# Designing an antibody against RuvC

An arginine flanked by aspartates marks this site on the crossover junction endodeoxyribonuclease RuvC from Chromatiales. The binder is an antibody Fv. All structures and outcomes here are computer predictions, not measurements.

Target sequence: MRVLGIDPGSRVTGYGIVEMEANQTHRIASGVVNDEIGAVVREFQPDRMAVEQVFVSRNFDSAIKLSHARAAAICAGVTASLDIDEYTPRQIKQAIVGSGAADKSQVQHMVRILTGYKDPMLEDESDALAVALCHCHTSQTLHHLPHATGFRAGRHR

Starting design: VH: QVQLVESGGGVVQPGRSLRLSCAASGFTVSDHIMHWVRQAPGKGLEWVAVMRANGVRTDYVDSVKGRFTISRDNSKNTLYLQMNRLRAEDTAVYYCARGEPTIDYGFFRIRYNGMDVWGQGTTVTVSS VL: DIQMTQSPSSLSASVGDRVTITCRASQGIDNDLGWYQQKPGKAPKRLIYAADKLDSGVPSRFSGSGSGTEFTLTISSVQPEDFVTYYCLQYYTRPYTFGGGTKVEIK

The two are predicted to dock like this:
């Protein structure tokens, strides 16, 4: 199962593609794009799309730009008939680290472990891979992070 | 209103080719996920192939990869299955089916939950 | 590939009986499981999607349960028209795979 994770941004959108086989996950690709999620879908042929829910409390212009970026990504997924899920930042942190209050360095560390990818990554890439890994965990009820801070029982839908 | 009608089945010798058609009415084929499923005589159902709405991706069961090709003609609103190098084990009733999404009660959750509309099938017999 | 083990392969029941059919997945499939009914000489019909959601127009005597690897179709009070064959389908990942089927026969 190949999952495309999306980290919407006001100027660039992060993407990360994870392949999950037999409870193991690895990175297929990651990067940033301005408005080319359709091209990412065509090139990497994901089965599913997972999108980080945008959270904006103060800046109206940023809220609008993030909403447009999210909508463009979702439209690309719908056009390709992908299953689509949305996850909050708390859900992503909980799934990846075992704590909804995890910081960015803890998330990045776990992304490297879960994908086996050890090269430097942009923050937007790592965040997008985390969204994809969150979907993999949620859909499989993965509990393979016994050393993660605040390890917890799997979540069910 | 929504209907799928398969045709093009018949009796053929091993190694020959056959093209199945699936004519759709009441909806636009290019807007939906479309499947082929087969059932050998006295056997269960086997998923064969899928085409996504925009035609970007196709997938096949391993036993037909490289031999079968799913395609469509949008002007005729018709799905096809080109079957080359047919074998005796390809003998089956072939169904075409539509995958319609549901929106889950979560925010922006979209799911394609299998196959909601089926044709009546067309029979392919591969024998000497 | 995900193997679906459906049991029993056949069963006998009388009208009004409670019937239970089970499918087990070789790995977790979340709730991406459907149940299909097939009458002799007819195309399959979807009864249940997302493990426990009843399709439109399907009688309420049909219900589904389960998640992960174990799934059950229940017919609370079998009617004469229910003595047909049932299949589960996983659509978690491609290739999609059906269970082997369960033929429900009149006793």

H: and L: mark the antibody's heavy and light chains, and unprefixed residues belong to RuvC. Numbering is sequential along each chain. Each round makes swaps in the parent, the best design so far.

## Round 1

Q: If we introduce H:Phe107Ile + H:Arg111Gln + L:Asp30Ser, does predicted binding go down?

A: Yes, sharply. In the parent, H:Arg111 forms a salt bridge with Asp85, H:Phe107 grazes Gln53 and Glu86, and L:Asp30 rests against Ser139. Neutral glutamine cannot keep that bridge, a plausible cost, but the variant has no reliable structure to check.

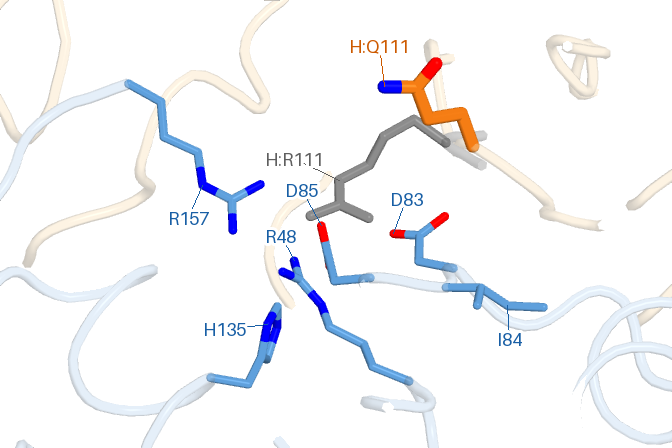
H:Arg111Gln overlaid on the parent's pose near Arg48, Asp83 and Asp85, with the old side chain gray, the new one orange and target residues blue. The close-ups each come from a single predicted structure, whose polar contacts are dashed; the text goes by what most predictions agree on, which may be fewer bonds.

## Round 2

Q: Is H:Arg57Lys + H:Phe108Met worth pursuing?

A: No, it is predicted to bind far worse. H:Arg57 pairs with Asp47 and hydrogen-bonds to the Gln45 backbone, while H:Phe108 leans on Ile74. The swaps preserve charge and hydrophobicity, so these contacts do not readily explain the loss.

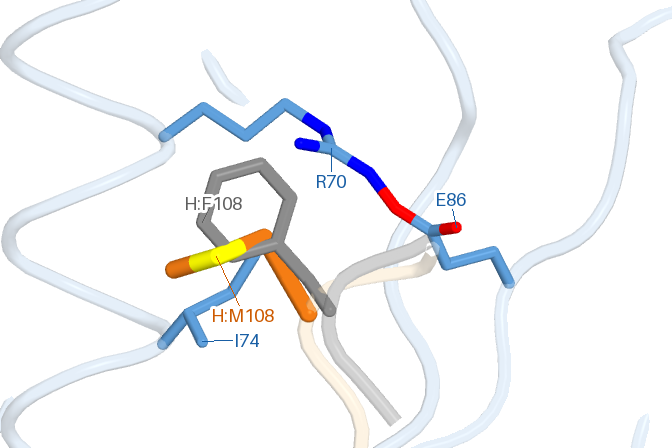
H:Phe108Met beside Arg70, Ile74 and Glu86.

## Round 3

Q: How does predicted affinity change with H:Phe108Lys + L:Gly28Tyr + L:Asp30Asn?

A: It falls steeply. Lysine brings charge to the nonpolar Ile74 contact, and tyrosine adds bulk where L:Gly28's backbone bonds to Gln140. Either might hurt, as might the change beside Ser139.

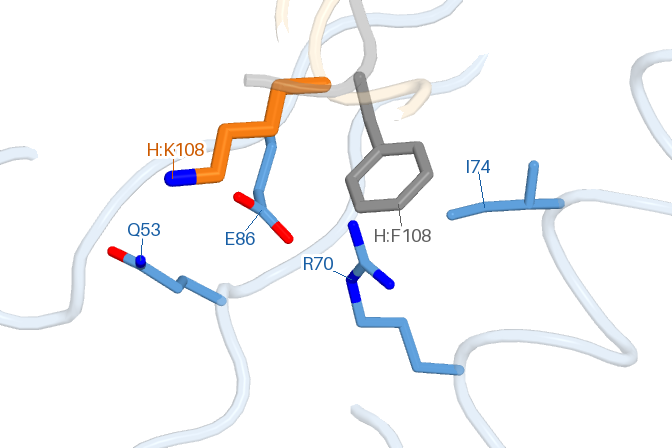
H:Phe108Lys with Gln53, Arg70, Ile74 and Glu86.

## Round 4

Q: What happens if we go with L:Asp30Ala + L:Thr93Asn?

A: Predicted binding is roughly unchanged, and the parent stays. Alanine still touches Ser139, suggesting that this contact needs no charge. L:Asn93 brushes Met1, as threonine does, and also Asp47. The bond from L:Gly28 to Gln140 disappears at no evident net cost.

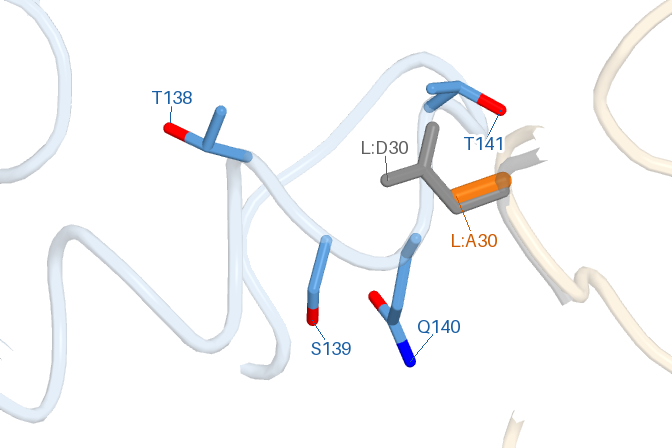
L:Asp30Ala beside Thr138, Ser139, Gln140 and Thr141.

## Round 5

Q: True or false: H:Arg109Leu + L:Tyr92Gly would outperform the parent.

A: False, it is expected to bind far more weakly. H:Arg109 bridges to Asp85, while L:Tyr92 nestles against Met1, Met20 and Ser139 and hydrogen-bonds to Ser139 and Gln140. Removing both charge and ring probably weakens each chain's hold.

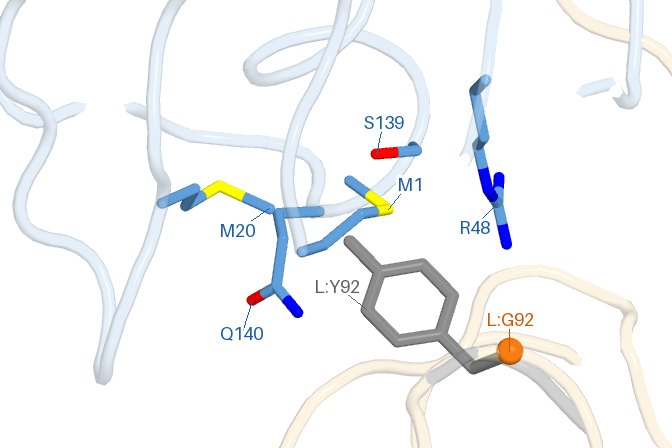
L:Tyr92Gly on the parent's pose, among Met1, Met20, Arg48 and Ser139.

## Round 6

Q: Does H:Ile110Ser + L:Gly28Gln + L:Tyr92Lys help or hurt?

A: It hurts predicted binding badly. H:Ile110 meets Ile84 through both a backbone hydrogen bond and nonpolar contact. Serine could keep the bond but offers little greasy surface, and lysine lacks L:Tyr92's ring. Neither effect can be separated from the swap near Gln140.

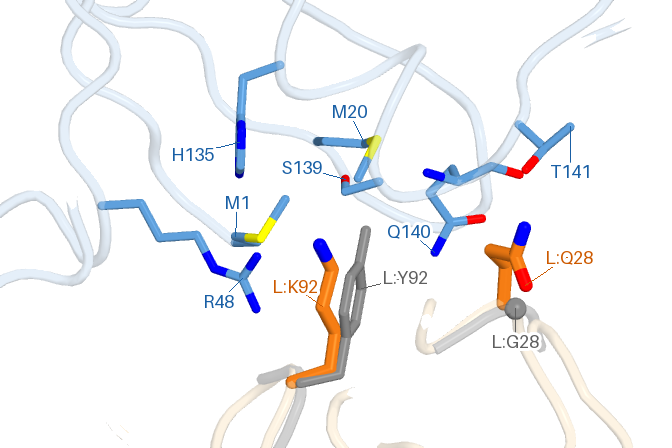
L:Tyr92Lys + L:Gly28Gln on the parent's pose, near Met1, Arg48, Ser139 and Gln140.

## Round 7

Q: If we introduce H:Arg52Lys + L:Asp30Glu, does predicted binding go down?

A: Yes, it drops a long way. In this parent, H:Arg52 reaches both Asp47 and the Pro46 backbone, which lysine may struggle to do. Glutamate also lengthens the side chain beside Ser139. With no dependable model of the complex, the cause stays open.

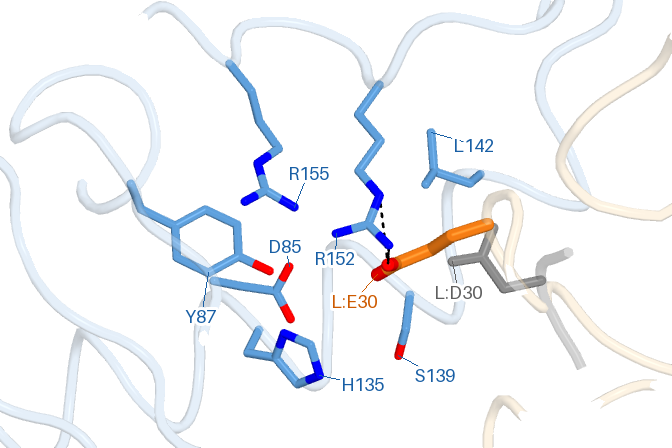
L:Asp30Glu with Asp85, Tyr87, His135 and Ser139.

## Round 8

Q: Is H:Arg52Phe + H:Phe107Asp + L:Asp32Gln worth pursuing?

A: No, its computed binding is much worse. The swaps remove the charges that pair H:Arg52 with Asp47 and L:Asp32 with Arg48, and may put an acid near Glu86. Poorer charge matching is a likely explanation.

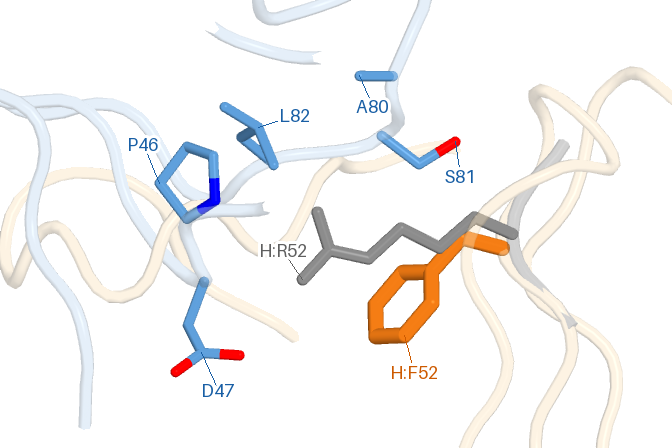
H:Arg52Phe on the parent's pose, near Pro46, Asp47 and Ser81.

## Round 9

Q: How does predicted affinity change with H:Arg52Pro + H:Asn54Ser?

A: It falls heavily. Proline cannot reproduce arginine's bonds to Pro46 and Asp47 and may distort CDR-H2. Serine also shortens the side chain lying against Thr79 and Ala80.

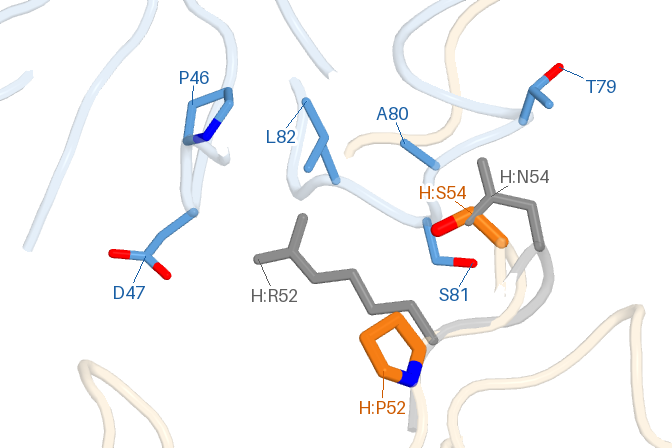
H:Arg52Pro + H:Asn54Ser on the parent's pose, near Pro46, Asp47, Thr79 and Ala80.

## Round 10

Q: What happens if we go with H:Phe108His + H:Tyr112Gly + L:Asp30Glu?

A: Modelled binding gets far weaker. Glycine removes the ring covering Ser81 and Leu82, and histidine is a more polar partner for Ile74. Lost packing may be responsible, though L:Asp30Glu, shared with round 7, could contribute.

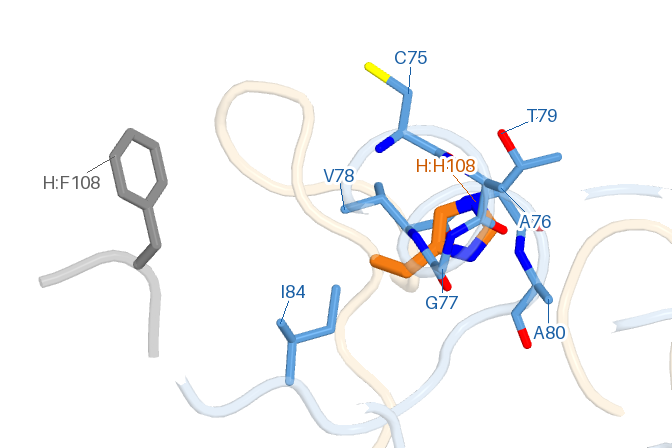
H:Phe108His on the parent's pose, with Gly77, Val78 and Ile84.

## Round 11

Q: True or false: H:Ile33Phe + H:Phe107Leu would outperform the parent.

A: False, it is predicted to underperform by a wide margin. H:Ile33 sits against Ser81, where a bulky ring may not fit. H:Phe107 only skims the target, making crowding near Ser81 the more tempting guess.

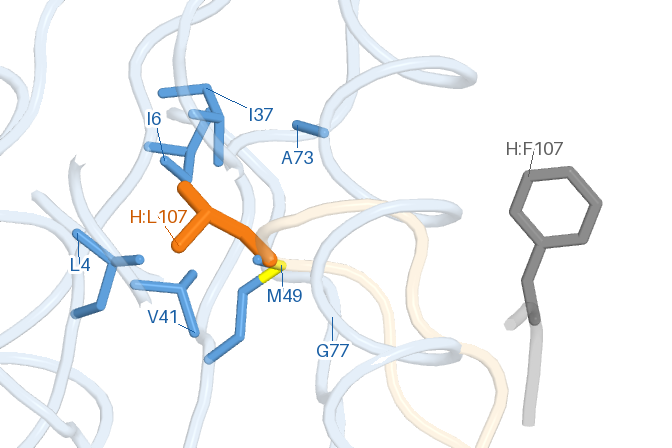
H:Phe107Leu on the parent's pose, with Ile37, Val41, Ala73 and Gly77.

## Round 12

Q: Does H:Arg52Lys + L:Tyr92Asp help or hurt?

A: It hurts predicted binding greatly. Small, charged aspartate seems a poor substitute for a ring against Met1 and Met20. The accompanying swap near Asp47 prevents assigning the loss to it alone.

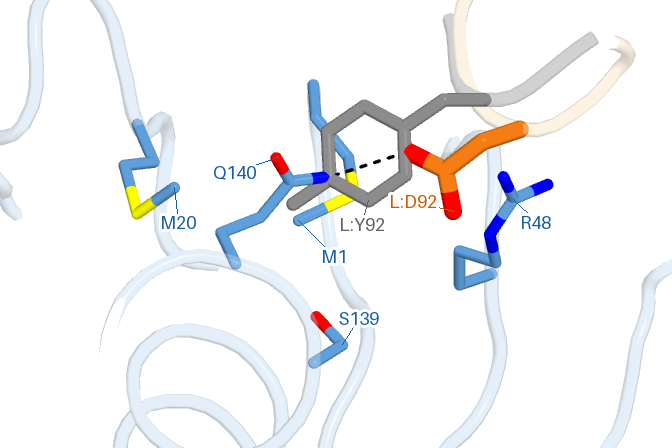
L:Tyr92Asp among Met1, Met20, Arg48, Ser139 and Gln140.

## Round 13

Q: If we introduce H:Arg57Ala + H:Arg111Trp, does predicted binding go down?

A: Yes, it plunges. H:Arg57 pairs with Asp47 and H:Arg111 with Asp85, and neither replacement can form a salt bridge. Those losses probably outweigh any relief of repulsion between H:Arg111 and Arg48.

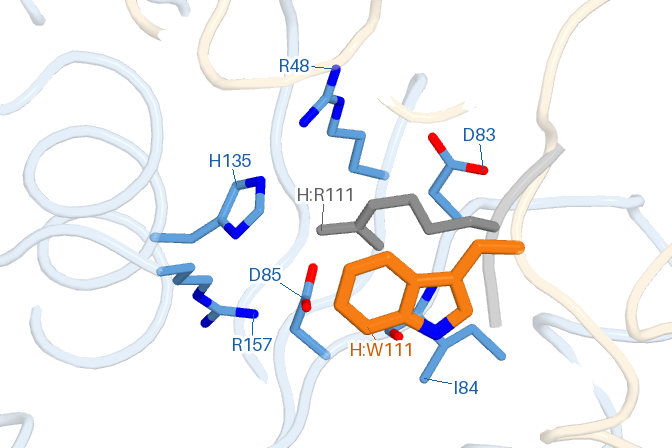
H:Arg111Trp on the parent's pose, near Arg48, Asp83 and Asp85.

## Round 14

Q: Is H:Ala53Gly + H:Phe107Pro worth pursuing?

A: Yes, it is predicted to bind better and becomes the parent. Glycine keeps alanine's backbone hydrogen bond to Ser81, while proline trades phenylalanine's glancing contacts for no steady ones, so direct contacts do not explain the gain. Proline may help shape CDR-H3, where neighbouring H:Phe108 now bonds backbone to backbone with Glu86, but either swap could be responsible.

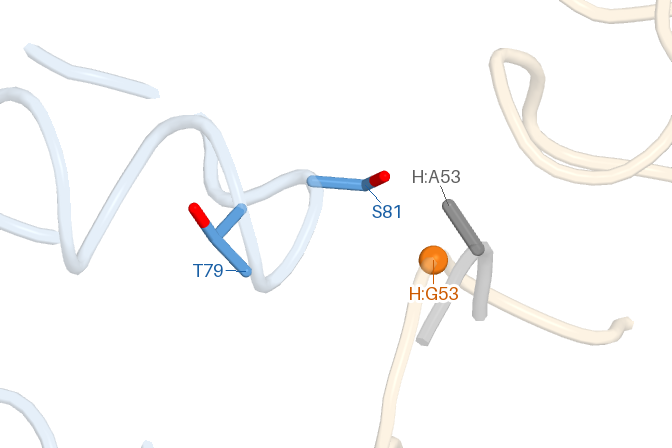
H:Ala53Gly beside Thr79 and Ser81.

## Round 15

Q: How does predicted affinity change with H:Arg111Gln + H:Tyr112Arg + L:Gly28Gln?

A: It falls far below the new parent's. As in round 1, glutamine removes a charge facing Asp85, and here the ring beside Ser81 goes too. L:Gly28 now hardly reaches Gln140, so the heavy-chain swaps seem likelier causes.

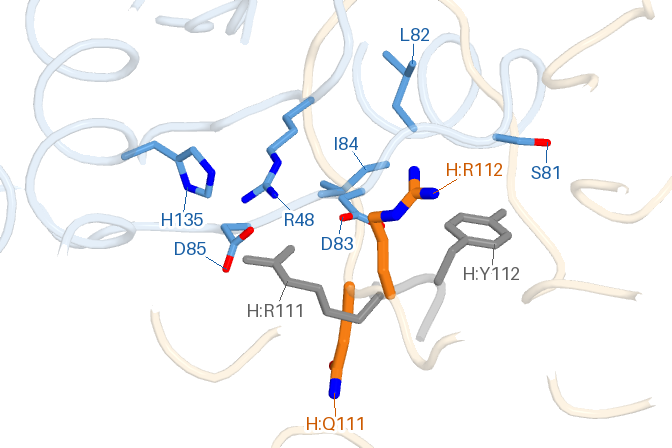
H:Tyr112Arg + H:Arg111Gln on the parent's pose, near Ser81, Leu82, Asp83 and Asp85.

## Round 16

Q: What happens if we go with H:Arg52Lys + H:Phe108Leu + L:Asp32Glu?

A: Predicted binding improves, and all three swaps are kept. In this parent, H:Arg52 meets Ser81 instead of Asp47, perhaps making lysine easier to accept; it keeps that contact but loses the hydrogen bond. Leucine preserves the packing with Ile74 and Glu86 and the backbone bond. Glutamate retains the Arg48 salt bridge, though it approaches the like-charged Asp83.

Elsewhere, H:Pro107 settles against Glu86, H:Arg57 loses its bonds to Asp47 and the Gln45 backbone, and H:Tyr112 leaves Leu82. This mixed picture singles out no cause.

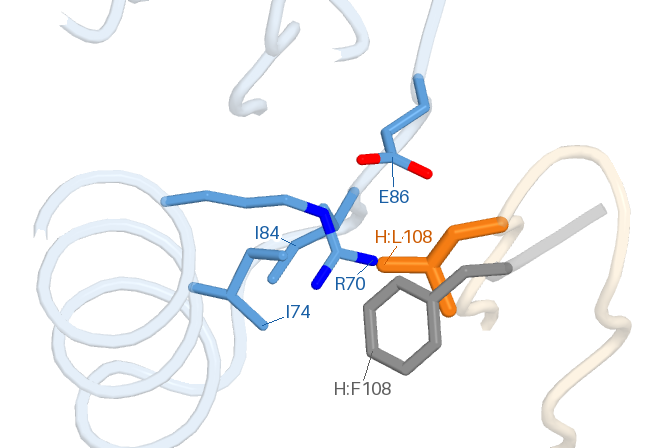
H:Phe108Leu beside Arg70, Ile74, Ile84 and Glu86.

## What the target wants

The best design comes from round 16 and carries H:Arg52Lys + H:Ala53Gly + H:Phe107Pro + H:Phe108Leu + L:Asp32Glu. Its interface is confidently modelled, and its predicted binding is far better than the starting design's.

Final design: VH: QVQLVESGGGVVQPGRSLRLSCAASGFTVSDHIMHWVRQAPGKGLEWVAVMKGNGVRTDYVDSVKGRFTISRDNSKNTLYLQMNRLRAEDTAVYYCARGEPTIDYGPLRIRYNGMDVWGQGTTVTVSS VL: DIQMTQSPSSLSASVGDRVTITCRASQGIDNELGWYQQKPGKAPKRLIYAADKLDSGVPSRFSGSGSGTEFTLTISSVQPEDFVTYYCLQYYTRPYTFGGGTKVEIK

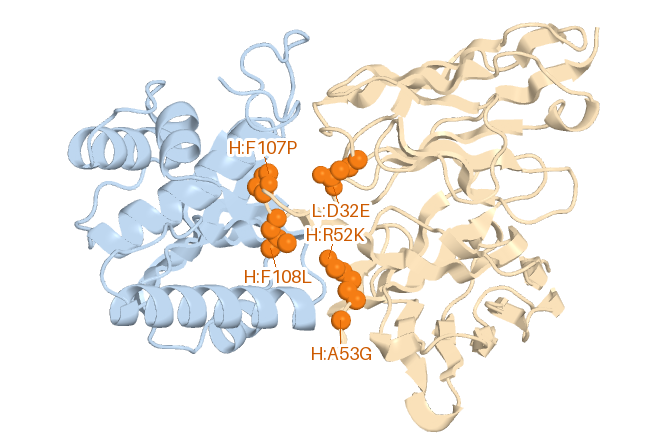
The final complex, with RuvC pale blue, the antibody pale orange and side chains changed from the start as orange spheres.

The predictions favor a CDR-H3 that pairs its backbone with the target strand at Ile84 and Glu86. It offers nonpolar H:Leu108 and H:Ile110 to Ile74 and Ile84, positive H:Arg109 and H:Arg111 to Asp85, and aromatic H:Tyr112 to Ser81. H:Ile33, H:Lys52 and H:Gly53 also surround Ser81, with H:Arg57 reaching Gln45 and Pro46.

On the light chain, they favor an acid at L:32 for Arg48, positive L:Arg94 for Asp47, and the L:Tyr92 ring against Met1 and Ser139.

Since no swap is tested alone, these preferences are inferences. They argue against neutralizing the CDR-H3 arginines, removing either tyrosine, adding bulk at H:33, or placing polar side chains at H:108 and H:110. The predicted gains come with glycine and proline in the loops, and with swaps that keep charge or hydrophobicity, though similarly mild swaps fare badly in the starting design.